# Shaping a minibinder against a SUKH-4 immunity protein

Our target is a SUKH-4 immunity family protein from Paenibacillus, and the sequence we use may be just one domain of it.

Here is the target: MLVSNQVIREFWEDEFIKYEENSLQKFGLSNETISFLTDVGLPNEEILKKNGINHYFYDSTNFDEKIINNEKYIIVGKQKDISDYYCIKCETDEFVILDGSNVVYINSSIRNYIIFEQICRSEFYKVKAYEEEEMMAAVSRMKEKFVLIEPEALAEGSYWDQYLFPYEIGFL

And here is the 82-residue starting binder: MSKDQVFLYLTIRLIELLISKAPPEDIEELKEYKEYVEYLYYNNYEVDEDAKDIYIDLLYYVRGYGAFLDWKKIVYDWKEEN

A model of the two together, with the target as the first chain:
Amino acid sequence: MLVSNQVIREFWEDEFIKYEENSLQKFGLSNETISFLTDVGLPNEEILKKNGINHYFYDSTNFDEKIINNEKYIIVGKQKDISDYYCIKCETDEFVILDGSNVVYINSSIRNYIIFEQICRSEFYKVKAYEEEEMMAAVSRMKEKFVLIEPEALAEGSYWDQYLFPYEIGFL
Amino acid sequence: MSKDQVFLYLTIRLIELLISKAPPEDIEELKEYKEYVEYLYYNNYEVDEDAKDIYIDLLYYVRGYGAFLDWKKIVYDWKEEN
Repeated sequence: MLVSNQVIREFWEDEFIKYEENSLQKFGLSNETISFLTDVGLPNEEILKKNGINHYFYDSTNFDEKIINNEKYIIVGKQKDISDYYCIKCETDEFVILDGSNVVYINSSIRNYIIFEQICRSEFYKVKAYEEEEMMAAVSRMKEKFVLIEPEALAEGSYWDQYLFPYEIGFL
Repeated sequence: MSKDQVFLYLTIRLIELLISKAPPEDIEELKEYKEYVEYLYYNNYEVDEDAKDIYIDLLYYVRGYGAFLDWKKIVYDWKEEN
């Protein structure tokens, strides 16, 4: 399933942090990621908060580099309440969370992460009552769409596996 | 066991897992959480808003300690036995 840049812009109401190619060149990001960041950007803190997302992305002047086990990561955002940093792994273009030395896989690219968040928000907006069966059905619909885009994102222990697990087991 | 009793029991198991991995500065809070959830469980009280808030906070600890797979195993082992 393909999600166009225009669909992404419309969902996030054109509320993006915009990036310039010259500002990104020094970080060693992939051409595809640079193209996405310059053509679309990343949702700004206000639109993320409106969608119940409790982290934010930096502008390019606040991107930082970190090396863990000889792997280079670009820190592009953080969680407001805990020590989670959102990073792009330079060698692979993978989007991950860093928490100290603990690396948690999110998606194969930051673009796919933005699409997954869009899907997640869209499915949860359809739920009128936060009842167990409706939440589990929403999760099932999300997973069907995730599989069409990036089935590896549902790998055991990944971010999305951890995020969806409470809903799958029906904990109130 | 009622649905609330299952929630409280598994939350206690989660707290025990987290205590086993916690740095010293987190131990006191986790022990306080355990005391409250045990109070509800052993008195057969219903899950209240505070117990739900504790559970949500514990999920942040799971990620921070890298304990998700251990937690997942605890839940699945319990389901297999019950």

The site on the target includes a helical stretch carrying D161, Q162, F165 and P166, with E156 in a loop just before it. Strands contribute the acidic D84 and D99, and F171 and L172 form the end of the chain. The binder approaches with its first, third and fourth helices.

Every structure here is computed, and each gain, loss or tie is likewise an estimate from computation, with nothing measured. We compare each mutant with the best design so far, which we call the parent.

## A binder loop and the first helix

We begin with N44->D, in a binder loop where the asparagine has no lasting contact with the target. The modelled interaction is essentially unchanged. The aspartate finds no partner either, so the added charge probably has little to act on. The parent stays.

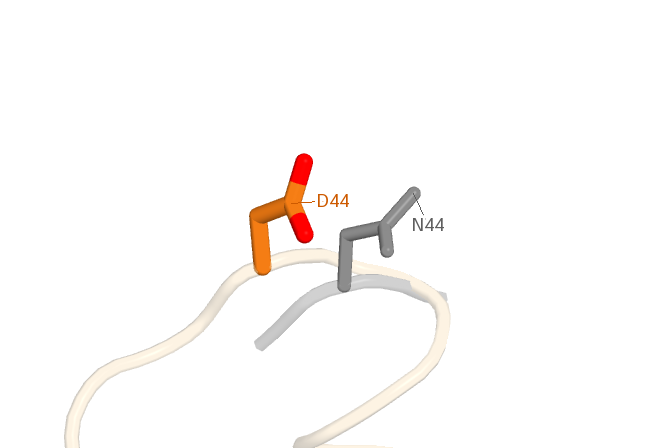
N44->D, with no target residue near enough to draw; in the close-ups, old side chains are gray, new ones orange and target residues blue. In every panel, a dashed line is a polar contact in that particular model; the text follows the consensus of the predictions, so the two can differ.

Now take L10->P, in the first helix, where the leucine rests against the target's F171. By the model, this mutant is less likely to bind, and it cannot be placed reliably on the target. Proline lacks the backbone NH that a helix uses for hydrogen bonding, so it may distort the helix as well as remove a nonpolar contact. We keep the leucine.

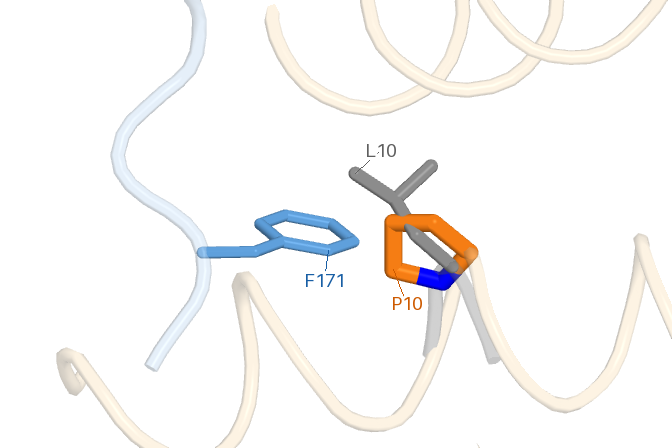
L10->P beside the target's F171, with the mutant laid onto the parent's pose.

## The fourth helix and the surface around F165

The binder's F68 lies against the target's G157, D161, Q162 and F165, and the substitution is F68->W. The modelled interaction gets much weaker. With no trustworthy placement, we have no new contacts to read, but the larger double ring plausibly overfills a space that suits phenylalanine. F68 stays.

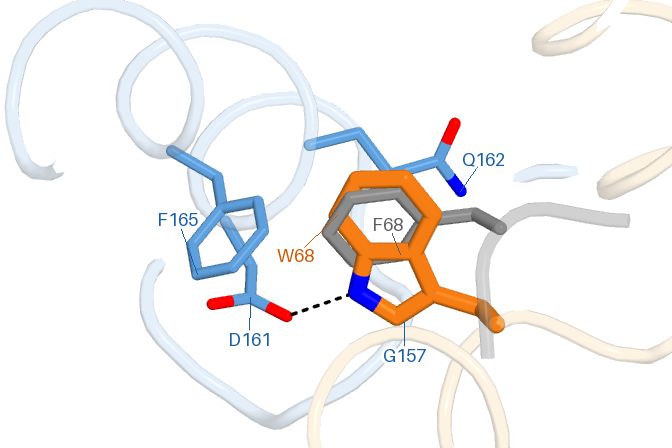
F68->W with the target's G157, D161, Q162 and F165.

One turn along, the binder's W71 also leans on the target's F165. What happens with W71->M? Binding becomes less likely, by the model, and the arrangement of the complex is uncertain. Methionine is nonpolar but flexible, and it may be a poor replacement for a flat aromatic face beside F165. The parent is retained.

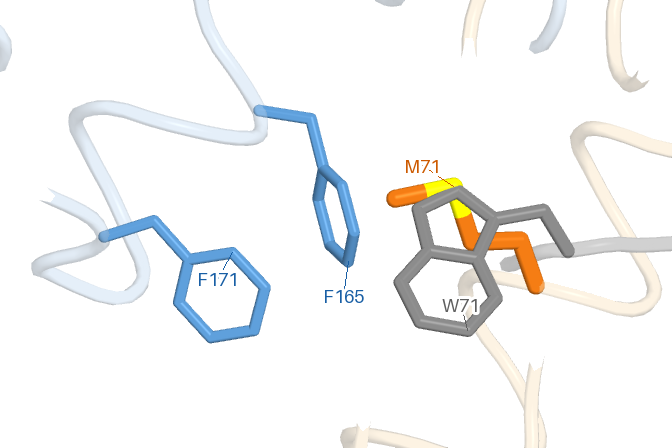
W71->M with the target's F165 and F171.

K72->L replaces a binder lysine that forms salt bridges with the target's E156 and D161 while lying along F165. This mutant is far less likely to bind, by the model, which settles on no dependable complex. Leucine offers nonpolar surface but no charge, so the likely cost is leaving those acids without their partner. We hold on to K72.

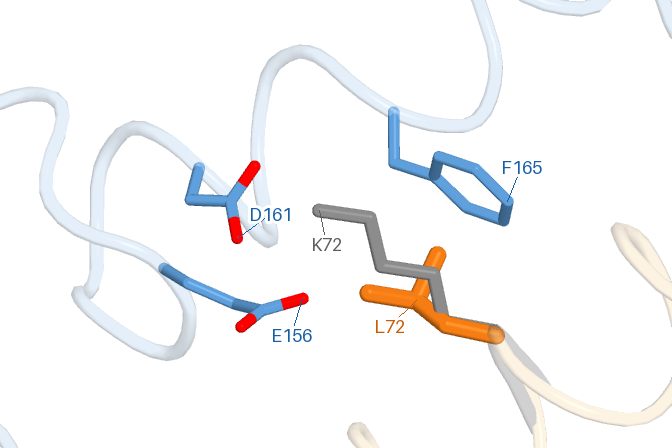
K72->L with the target's E156, D161 and F165, the mutant laid onto the parent's pose.

With L69->Q we change a binder leucine that sits against the target's E156. The modelled interaction weakens, and the binder's position becomes doubtful. A polar group might seem a natural neighbor for glutamate, but glutamate also has a short hydrocarbon stem, which leucine may cover better. The leucine remains.

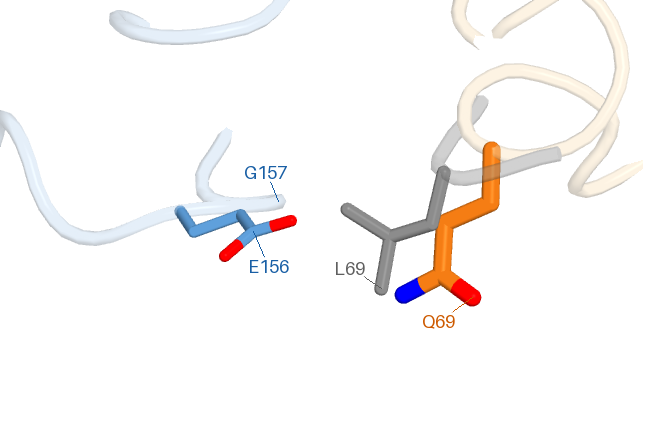
L69->Q near the target's E156 and G157.

## The acidic strands and the neighboring helical surface

In the third helix, the binder's G64 only grazes the target's D99. The substitution is G64->R, and the modelled interaction gets much stronger. The arginine makes a salt bridge with D99. Its long, positive side chain seems to span a gap that glycine leaves open, and arginine generally favors a helix more than glycine does. This mutant becomes the parent.

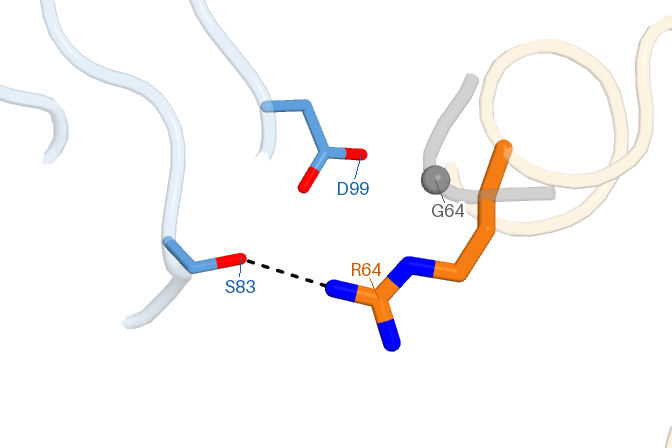
G64->R with the target's S83 and D99.

F68->Y adds a hydroxyl to the binder ring that meets the target's G157, D161, Q162 and F165. By the model, binding is now far less likely. The tyrosine keeps those contacts and even hydrogen bonds to D161, but the binder's R64 loses its salt bridge with D99. Accommodating the hydroxyl may shift the binder enough to break that pair. Notice that a new hydrogen bond can come at a price elsewhere. We keep F68.

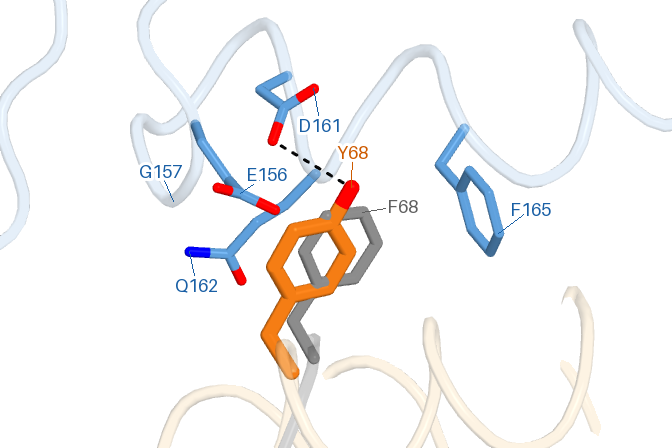
F68->Y with the target's E156, G157, D161, Q162 and F165.

Next comes R63->H, at a binder arginine that forms a salt bridge with the target's D84. The result is a much weaker modelled interaction. Histidine still touches D84 and hydrogen bonds to it, but it is shorter and mostly uncharged at neutral pH. The bridge from R64 to D99 also disappears, suggesting that R63 helps hold its neighbor in position. R63 stays.

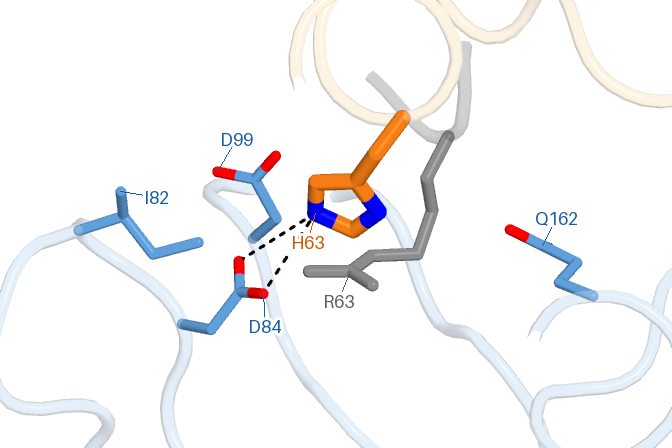
R63->H with the target's I82, D84, D99 and Q162.

R64->Y exchanges the binder arginine paired with the target's D99 for an aromatic residue. The mutant is much less likely to bind, by the model. Tyrosine merely brushes the target's S83, and the salt bridge is gone. We can infer that this position benefits from charge and reach, which bulk does not replace. The parent keeps its arginine.

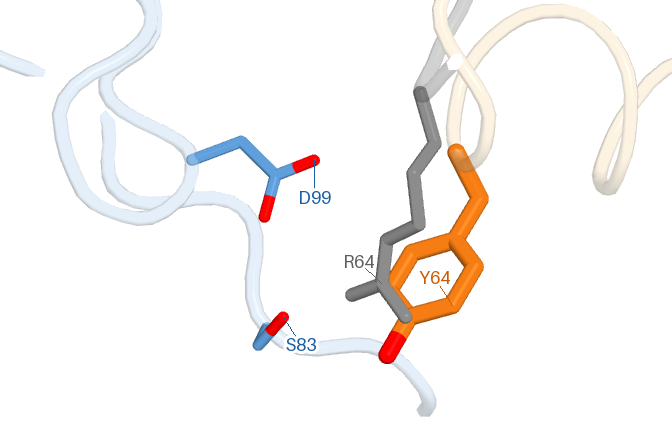
R64->Y with the target's S83 and D99.

## The loop at E156

We return to the binder's L69, which rests on the target's E156, with L69->V. The modelled interaction weakens sharply, and no reliable placement emerges. Valine is nonpolar too, but it is shorter and branches next to the backbone, which helices tolerate less well. Together with the glutamine result, this suggests that both the shape and the nonpolar character of leucine matter. L69 is kept.

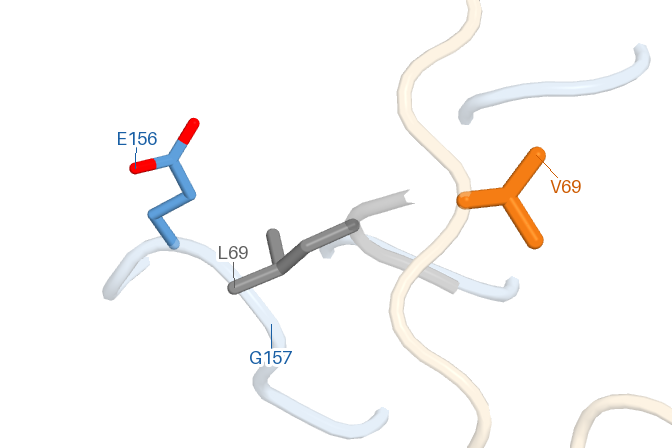
L69->V near the target's E156 and G157, with the mutant laid onto the parent's pose.

## Around F171 and F165

The binder's F7, in the first helix, lies against the target's F171. With F7->Q, binding is about as likely as before, by the model. Glutamine still rests on F171 and adds a hydrogen bond to its backbone, while the binder's R63 gains contact with the target's I97. The polar bond may compensate for the lost ring. A tie leaves the parent in place, so F7 stays.

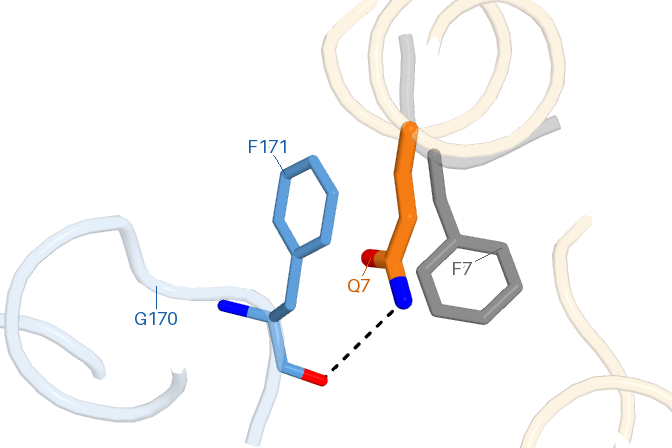
F7->Q with the target's G170 and F171.

Y55->F removes the hydroxyl from a third-helix tyrosine that nestles against the target's P166, F171 and L172. Here the modelled interaction gets stronger. Phenylalanine touches the same residues, and the binder's R63 picks up I97. That extra contact also appears in the neutral F7->Q mutant, so it is unlikely to be the whole explanation. More plausibly, this nonpolar patch prefers a ring with no hydroxyl to bury. We carry the substitution forward in a new parent.

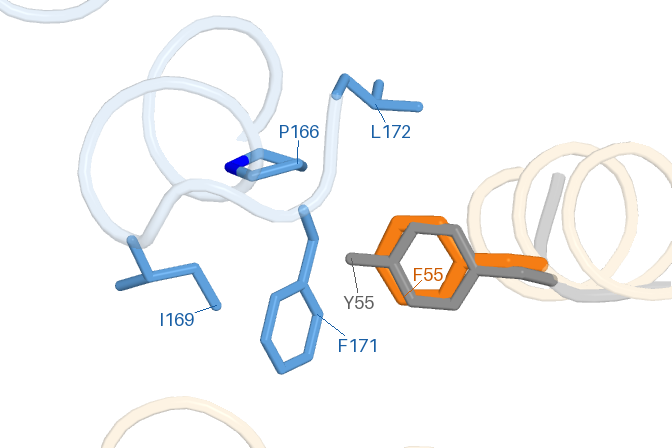
Y55->F with the target's P166, I169, F171 and L172.

In this parent, the binder's W71 touches the target's F165 and I169. After W71->F, the modelled interaction holds about level. The smaller ring keeps F165 but gives up I169, as does the binder's K79, while the binder's K52 gains a hydrogen bond to the backbone of F171. Since methionine fares poorly here, albeit in an earlier parent, an aromatic face may be what counts. We stay with tryptophan.

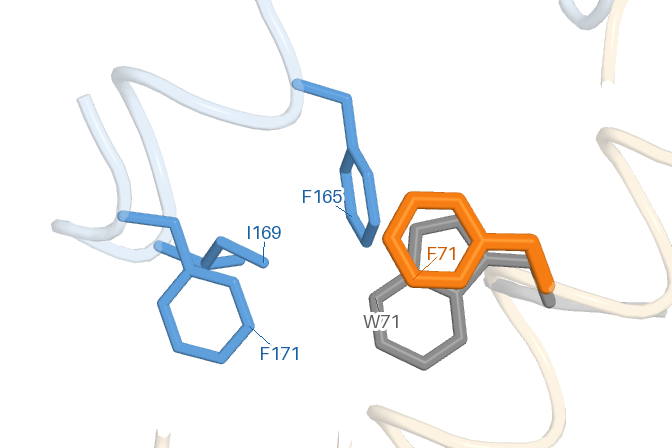
W71->F with the target's F165, I169 and F171.

F68->I puts a branched aliphatic side chain in place of the binder ring that contacts the target's G157, D161, Q162 and F165. The model rates this mutant far less likely to bind. The binder adopts a different orientation, with isoleucine only skimming Q162. Being nonpolar is apparently not enough, and the flat ring may help set how the binder sits. F68 is retained.

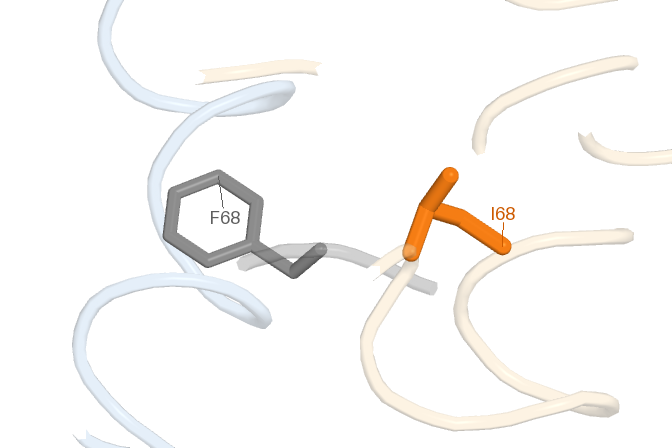
F68->I with the old binder laid onto the new pose, and no target residue near enough to draw.

## The start of the first helix and a binder loop

Near the start of the binder, K3 forms a salt bridge with the target's E132. K3->R makes no real difference to the modelled interaction. Arginine preserves the bridge and adds a hydrogen bond to the backbone of the target's G170. Either positive side chain seems adequate, and the parent keeps lysine.

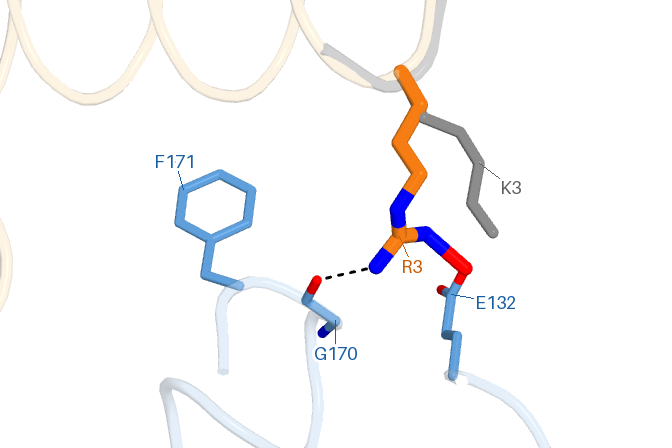
K3->R with the target's E132, G170 and F171.

A22->V changes a binder loop residue that has no persistent contact with the target. By the model, the mutant is neither more nor less likely to bind. Valine makes no steady contact either. The binder's R63 gains one with the target's Q162, but nothing in the contacts explains that distant change. The parent stands.

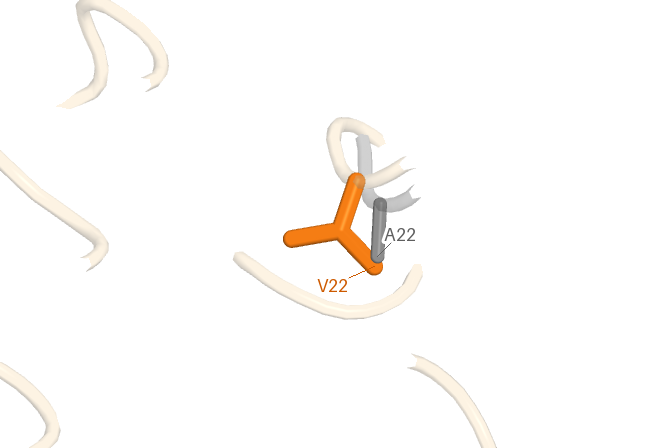
A22->V, with no target residue near enough to draw.

## The whole interface

The best design overall carries Y55->F/G64->R. By the model, it is far more likely to bind than the starting design, and its interface is predicted with confidence.

Here is its sequence: MSKDQVFLYLTIRLIELLISKAPPEDIEELKEYKEYVEYLYYNNYEVDEDAKDIFIDLLYYVRRYGAFLDWKKIVYDWKEEN

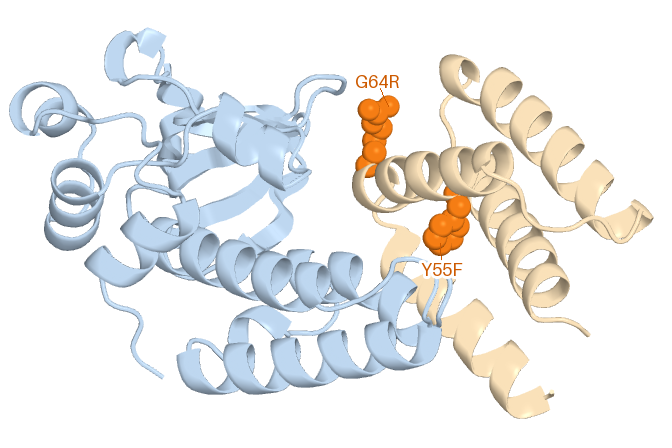
The final complex, with the target pale blue, the binder pale orange and the side chains that differ from the start shown as orange spheres.

So what does this target want from a binder? The predictions favor long, positive side chains facing its acids: binder R63 at D84, R64 at D99, and K72 at E156 and D161. At binder position 3, lysine and arginine serve about equally opposite E132.

They also favor well-fitted nonpolar side chains. Around the target's F165, that means phenylalanine at binder position 68 and an aromatic ring at 71, with leucine at 69 against E156. The target's P166, F171 and L172 are best met by phenylalanine at 55, with L10 also covering F171, while position 7 accepts phenylalanine or glutamine.

The predictions argue against proline at position 10, against removing the charge at 63, 64 or 72, and against each replacement tried at 68 and 69. The loop substitutions at 22 and 44 offer no computed gain. Nor is an extra hydrogen bond a benefit in itself: the predictions favor substitutions that suit their own patch while leaving the salt bridges intact.